Scientist: The starting design is a 63-residue minibinder against the alginate biosynthesis protein AlgF from the Burkholderia cepacia complex.

Target sequence: MLASGLAHSNEVAPTSAISSGNISFELLKSGKLVASGTAPVVTGETARVAPAASDGSAQAKVPPMFAIERHSADLVYRDSSSRGYVKACEIAEGKPRLELASLDSGTKVRITADKVSSESVVVSAAIDVQQDLGDQVFEKSGCKVQLPTLSGVTSNQQLRMKLGQNTTTNLDNDYVLVLRYERP

Starting design: MKRKREFEIKWKYKYEIENKNGDDPIPYEFELKIELKDENDKEKLIEALKEFLEIVEKIKKLL

Modelled complex:
Amino acid sequence: MLASGLAHSNEVAPTSAISSGNISFELLKSGKLVASGTAPVVTGETARVAPAASDGSAQAKVPPMFAIERHSADLVYRDSSSRGYVKACEIAEGKPRLELASLDSGTKVRITADKVSSESVVVSAAIDVQQDLGDQVFEKSGCKVQLPTLSGVTSNQQLRMKLGQNTTTNLDNDYVLVLRYERP
Amino acid sequence: MKRKREFEIKWKYKYEIENKNGDDPIPYEFELKIELKDENDKEKLIEALKEFLEIVEKIKKLL
């Protein structure tokens, strides 16, 4: 006999009422998950006409106005690494002199959700993967230098997604991007 | 070797009033950004979204 408490549970769903859905991504490399993320989004684009003193006040002479409300969301996944390597090397006075450099690598995914409505969302997805494959080493006169090798993929796409829609995009180098627009 | 992992979500609210008589619109913008170590932490995501929307509602009452 807890129907009123269960009705209270119906009122608790304000979380689902404040979100029109979830935008999620999965980035895979050769079938293995590399990155993923989810963000709730809010129905954003509403146009309203401000009432012009419908109560008959003297302020009824104010011109009609339109109020536009917009929501958007921006989701950024970043998994980055930085390491040093020997960019140049020379022997001076019998000693090596090294020029060190930094190599940045990793995965960045940016998902932007815009123009969210009860039916659709405009999704922009930017992918930038730089995978560190290691160095080729060159030696001269007892002095070693490193030449880094990077592999990866970059991609930018924009599409309109309906609620409940999944998309799968094959990218270069066996990367696959899955986008989903799902109910809360 | 340094490694850094971030997961960041930003919600943005924009409100414009357009006057049909050619006056420039008056824009209002508010955004909330959060950073998470766990991209699947739904409780923190929901809590942050509630905070964002509460502020949006306060802004709308001032307009």

How does it sit?

Colleague: Its long strand, Lys2 to Glu18, pairs antiparallel with target residues Phe66 to Ser82 through backbone hydrogen bonds. Its helix lies over the target's Ile18, Pro40, Val42 and His71. All structures and binding effects here are computed predictions, not experimental findings.

Scientist: What does Trp11 to Met do, midway along the strand?

Colleague: It brings a large predicted loss. Tryptophan rests on target Pro40 and hydrogen-bonds to its backbone. Methionine has neither the ring nor the donor, which may explain why no reliable complex emerges.

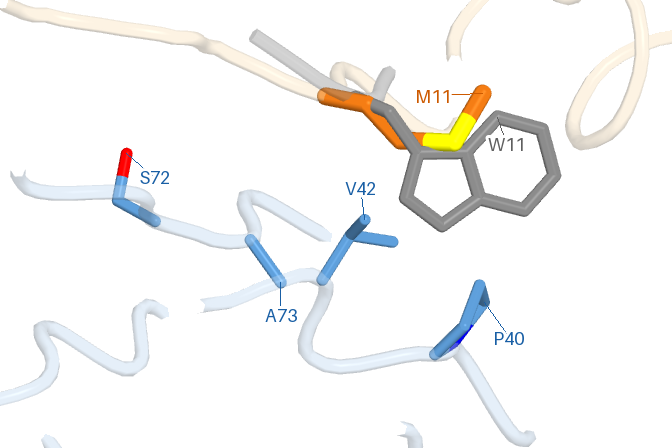
Trp11 to Met near target Pro40 and Val42, with the old side chain gray, the new one orange and the target blue. In every panel, a dashed line is a polar contact in that particular model; the text counts only contacts that most of the models share.

Scientist: And Lys60 to Arg, on the helix?

Colleague: Predicted affinity is higher, so this becomes the parent sequence. Both residues form a salt bridge with target Glu69 despite the nearby positive Arg48, but arginine also packs against Glu69, perhaps helped by its broad guanidinium group. Binder Tyr13 gains a hydrogen bond to Glu69 too.

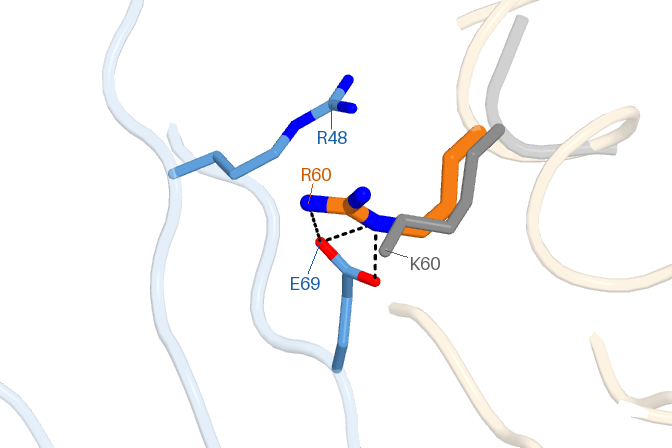
Lys60 to Arg beside target Arg48 and Glu69.

Scientist: What about Met1 to Asp, Arg3 to Met and Arg5 to His, at the N-terminus?

Colleague: The predicted effect is neutral, and the parent stays. Asp1 only grazes target Arg83, and position 3 loses its salt bridge to target Asp79. His5 replaces another salt bridge to Asp79 with a hydrogen bond. Those charge pairs appear dispensable in this combination.

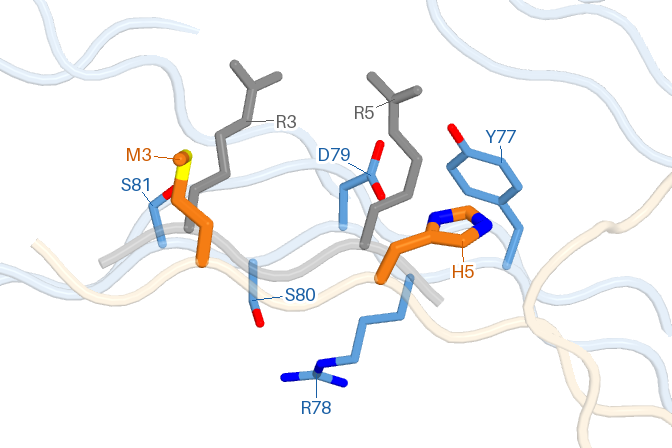
Arg5 to His and Arg3 to Met near target Tyr77, Asp79 and Ser81.

Scientist: How about Arg5 to Leu, Glu6 to Trp and Phe7 to Met, along the strand?

Colleague: Predicted affinity is much lower. Leu5 cannot form the Asp79 salt bridge, while Trp6 keeps the backbone pairing with target Arg78. Met7 still touches target Leu75 and Tyr77 but loses phenylalanine's contacts with Gly37 and Ala39. That lost coverage may matter, though no mutation is isolated.

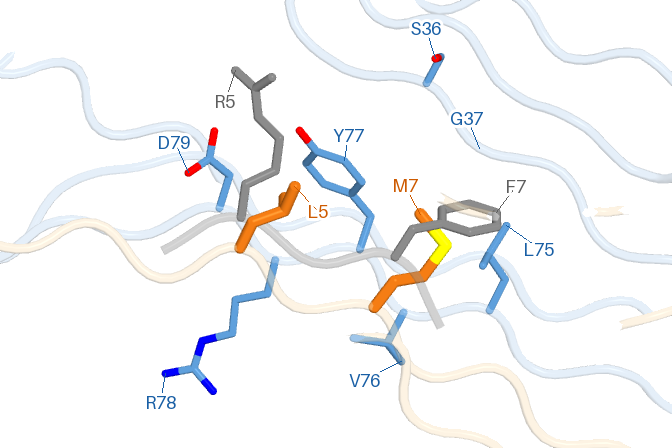
Phe7 to Met and Arg5 to Leu near target Gly37, Leu75, Tyr77 and Asp79.

Scientist: And Ile46 to Asn, in the helix?

Colleague: Predicted affinity is essentially unchanged, so Ile46 stays. It packs against target Pro40, which asparagine merely brushes, suggesting that this contact contributes little.

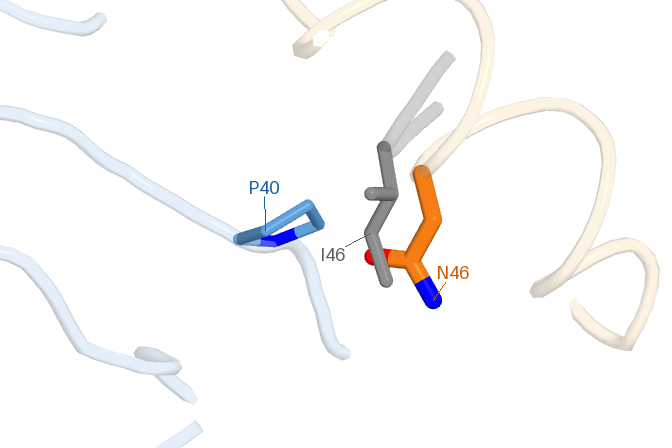
Ile46 to Asn beside target Pro40.

Scientist: What happens with Lys12 to Trp, on the strand?

Colleague: The predicted effect is strongly negative. Both residues make the same backbone hydrogen bond with target Ser72, and only a distant contact, binder Lys20 on target Pro63, disappears. The contacts don't explain a loss this large.

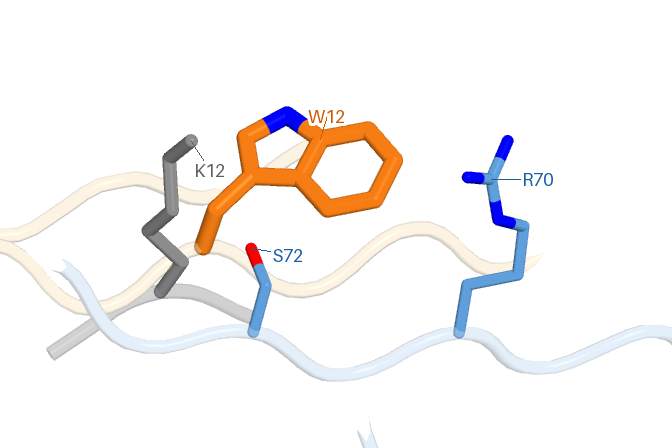
Lys12 to Trp near target Arg70 and Ser72.

Scientist: Take Arg5 to Asp, Lys12 to Arg and the helix mutation Leu53 to Phe.

Colleague: That step gives a large predicted loss, with no dependable placement of the binder. Asp5 could repel target Asp79, and Phe53 adds bulk where leucine just reaches target Val42 and His71. Arg12 preserves the charge near Ser72. Their effects can't be separated.

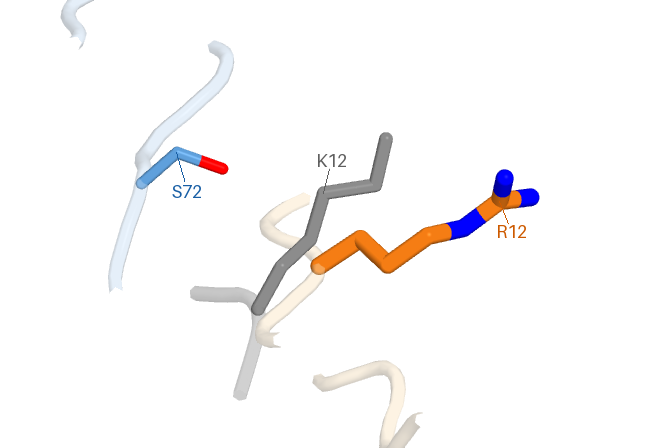
Lys12 to Arg near target Ser72, with the variant overlaid on the parent's pose.

Scientist: And Lys10 to Tyr, Leu53 to Tyr and Arg60 to Gly?

Colleague: Predicted affinity falls sharply, and the binding mode is uncertain. The strand loses the lysine lying against target Asp74, and position 53 again grows. Gly60 cannot form the Glu69 salt bridge and may destabilize the helix. Any of these could contribute.

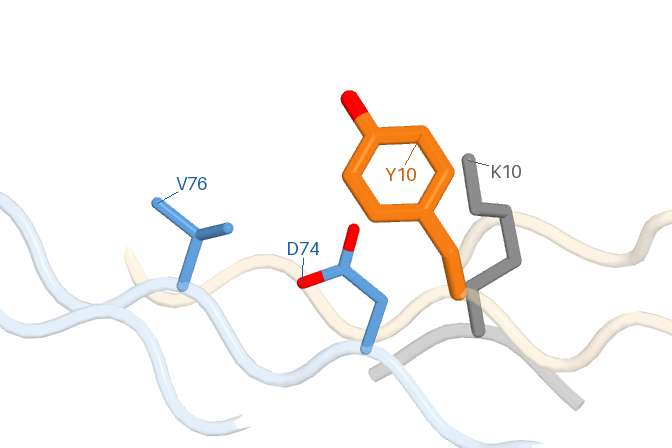
Lys10 to Tyr near target Asp74 and Val76.

Scientist: What about Lys20 to Glu in a loop, with Leu45 to Ile and Leu49 to Phe in the helix?

Colleague: The predicted effect is positive, and all three enter the parent sequence. Leu49 touches target Pro40 and Val42, whereas Phe49 also reaches Ser20 and Val41. Glu20 adds target Pro64 to its Pro63 contact, and Ile45 keeps Pro40 but loses Ala39. The ring plausibly covers this mostly nonpolar patch better, though the gain belongs to the trio.

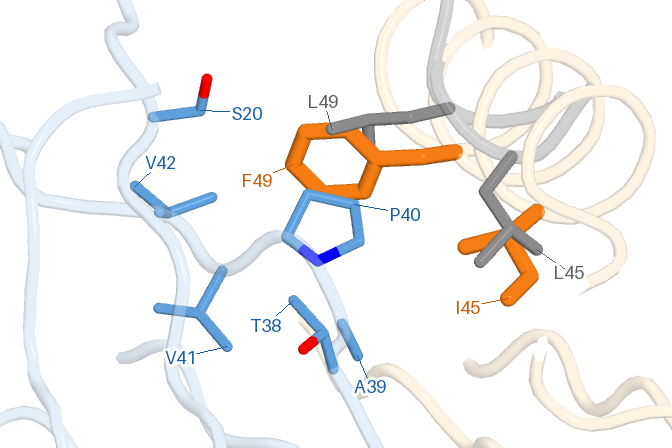
Leu49 to Phe and Leu45 to Ile near target Ser20, Pro40, Val41 and Val42.

Scientist: And Met1 to Asn alone?

Colleague: There is no appreciable predicted change, so Met1 stays. Either side chain lies against target Arg83, suggesting a tolerant terminus.

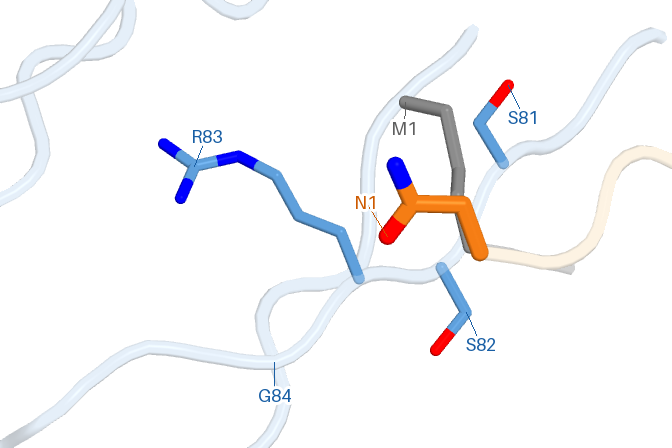
Met1 to Asn near target Ser82 and Arg83.

Scientist: How do Phe49 to Val, Glu57 to Ser and the C-terminal Leu63 to Met fare?

Colleague: Predicted affinity is far lower, with no trustworthy complex. Valine is probably too short to span phenylalanine's patch, and serine may miss target Ile18, which Glu57 touches from the helix. Leu63 hardly meets target Ala67. No single cause is established.

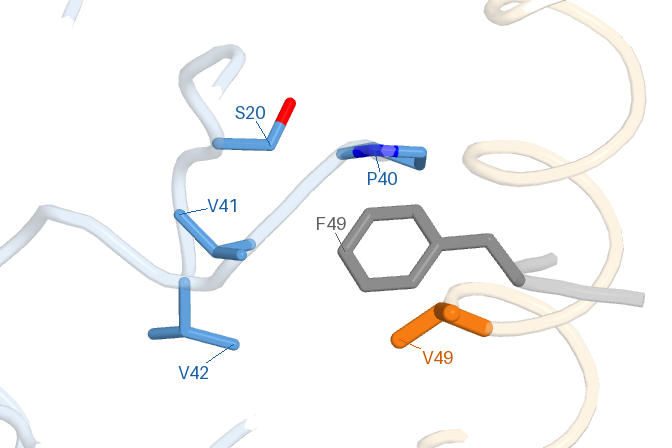
Phe49 to Val near target Ser20, Pro40 and Val42, with the variant overlaid on the parent's pose.

Scientist: What of Met1 to Tyr, Lys12 to Tyr and the loop mutation Glu39 to Val?

Colleague: The predicted effect is negative. Tyr1 adds a hydrogen bond to target Ser81, Tyr12 packs against Ser72, and Val39 retains the contact with Tyr77, while binder Lys10 stops packing on Asp74. These contacts offer no clear explanation, though an aromatic at position 12 again accompanies a loss.

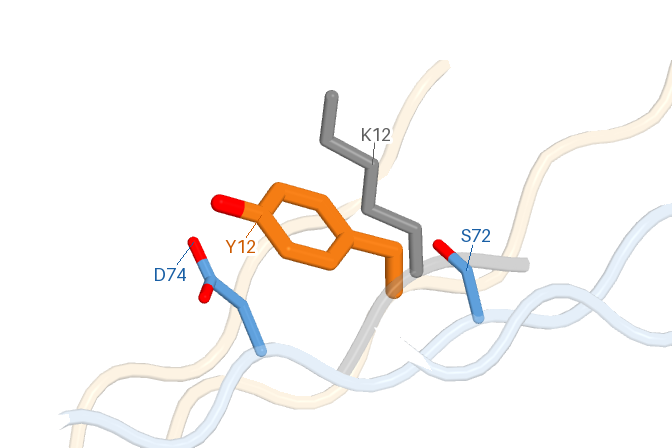
Lys12 to Tyr near target Ser72 and Asp74.

Scientist: And Lys4 to Ala and Lys10 to Asp on the strand, with Asn19 to Tyr just beyond it?

Colleague: They give a large predicted loss. The strand slips by two residues: position 4 pairs with target Ser82 instead of Ser80, and position 10 with Val76 instead of Asp74. Tyr19 settles on target Met65 and Ala67, whereas asparagine skims Pro63 and Pro64. Repulsion between Asp10 and Asp74 might encourage the shift.

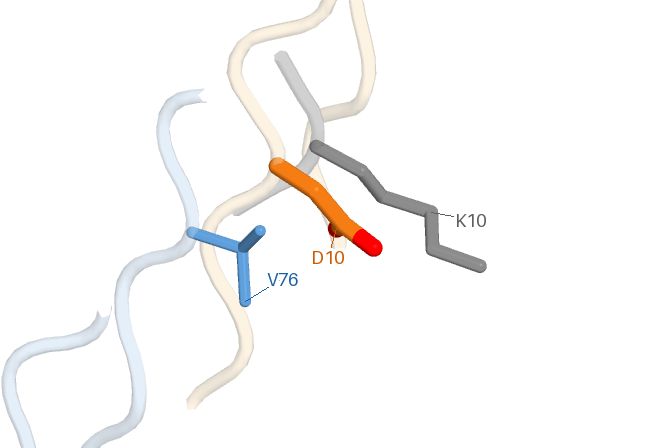
Lys10 to Asp near target Val76, with the parent overlaid on the variant's pose.

Scientist: What about Phe7 to Leu, Phe49 to Met and Arg60 to Glu?

Colleague: Predicted affinity is much lower, and the binder has no convincing position. Two rings go, one from target Gly37 and Leu75 to Tyr77, the other from the Pro40 patch. Glu60 also puts a negative charge where arginine pairs with Glu69. Each is a plausible cause.

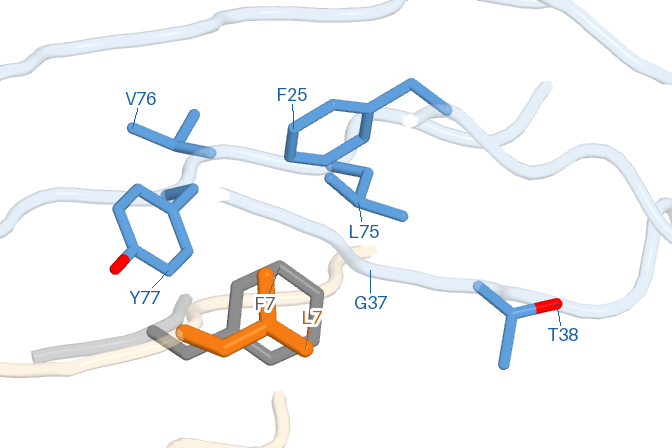
Phe7 to Leu near target Gly37, Leu75, Val76 and Tyr77.

Scientist: And Lys2 to Pro, Phe49 to Trp and Arg60 to Tyr?

Colleague: The predicted effect is strongly negative, leaving the placement unresolved. Proline lacks a backbone NH and may disturb pairing with target Ser82. Trp49 may be too large for the patch. Tyr60 gives up the Glu69 salt bridge and may lose arginine's hydrogen bond to the target's Ser16 backbone.

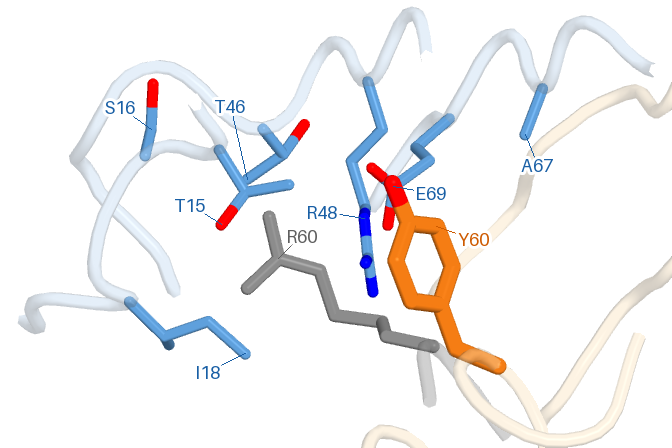
Arg60 to Tyr near target Ser16, Arg48 and Glu69, with the variant overlaid on the parent's pose.

Scientist: How about Arg3 to Ala, Arg5 to Glu and Tyr13 to His?

Colleague: That is a large predicted loss, without a reliable complex. Ala3 drops a salt bridge to target Asp79, and Glu5 may repel that residue. The shorter His13 may not reproduce tyrosine's hydrogen bond to Glu69 or its packing on His71. Their shares are unknown.

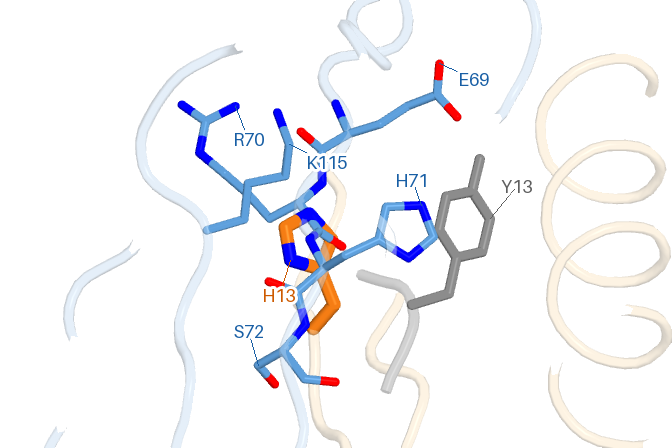
Tyr13 to His near target Glu69 and His71, with the variant overlaid on the parent's pose.

Scientist: Which design comes out best overall?

Colleague: The one carrying Lys20 to Glu, Leu45 to Ile, Leu49 to Phe and Lys60 to Arg. Its predicted affinity is much higher than the starting design's, and its interface is confidently modelled.

Final design: MKRKREFEIKWKYKYEIENENGDDPIPYEFELKIELKDENDKEKIIEAFKEFLEIVEKIRKLL

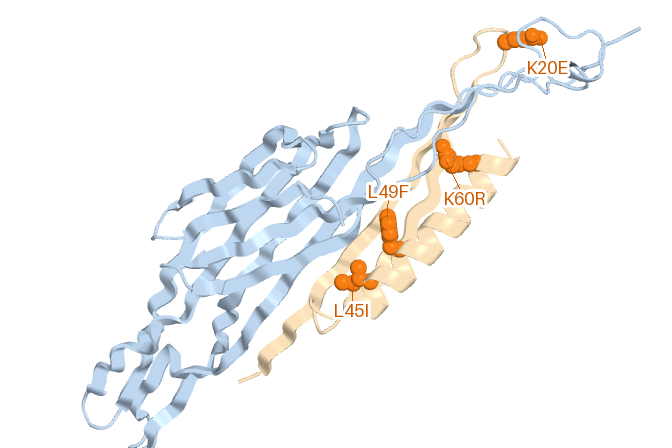
The final complex, with the target pale blue, the binder pale orange and side chains that differ from the start as orange spheres.

Scientist: So what does this target want from a binder?

Colleague: The predictions favor a long strand held in register along target Phe66 to Ser82, with a helix covering the neighboring surface. Single mutations support binder Trp11 on target Pro40, Arg60 beside Glu69, and lysine over tryptophan at position 12. Combined mutations point, less firmly, to Phe49 on the Pro40 patch, Phe7 over Gly37 and Leu75, and Tyr13 by Glu69 and His71. Binder positions 1 and 46 appear to tolerate polar residues. The predictions argue against removing those rings, placing aromatics at 12 or 53, or putting acidic side chains at 5, 10 or 60, where they would face the target's Asp79, Asp74 and Glu69.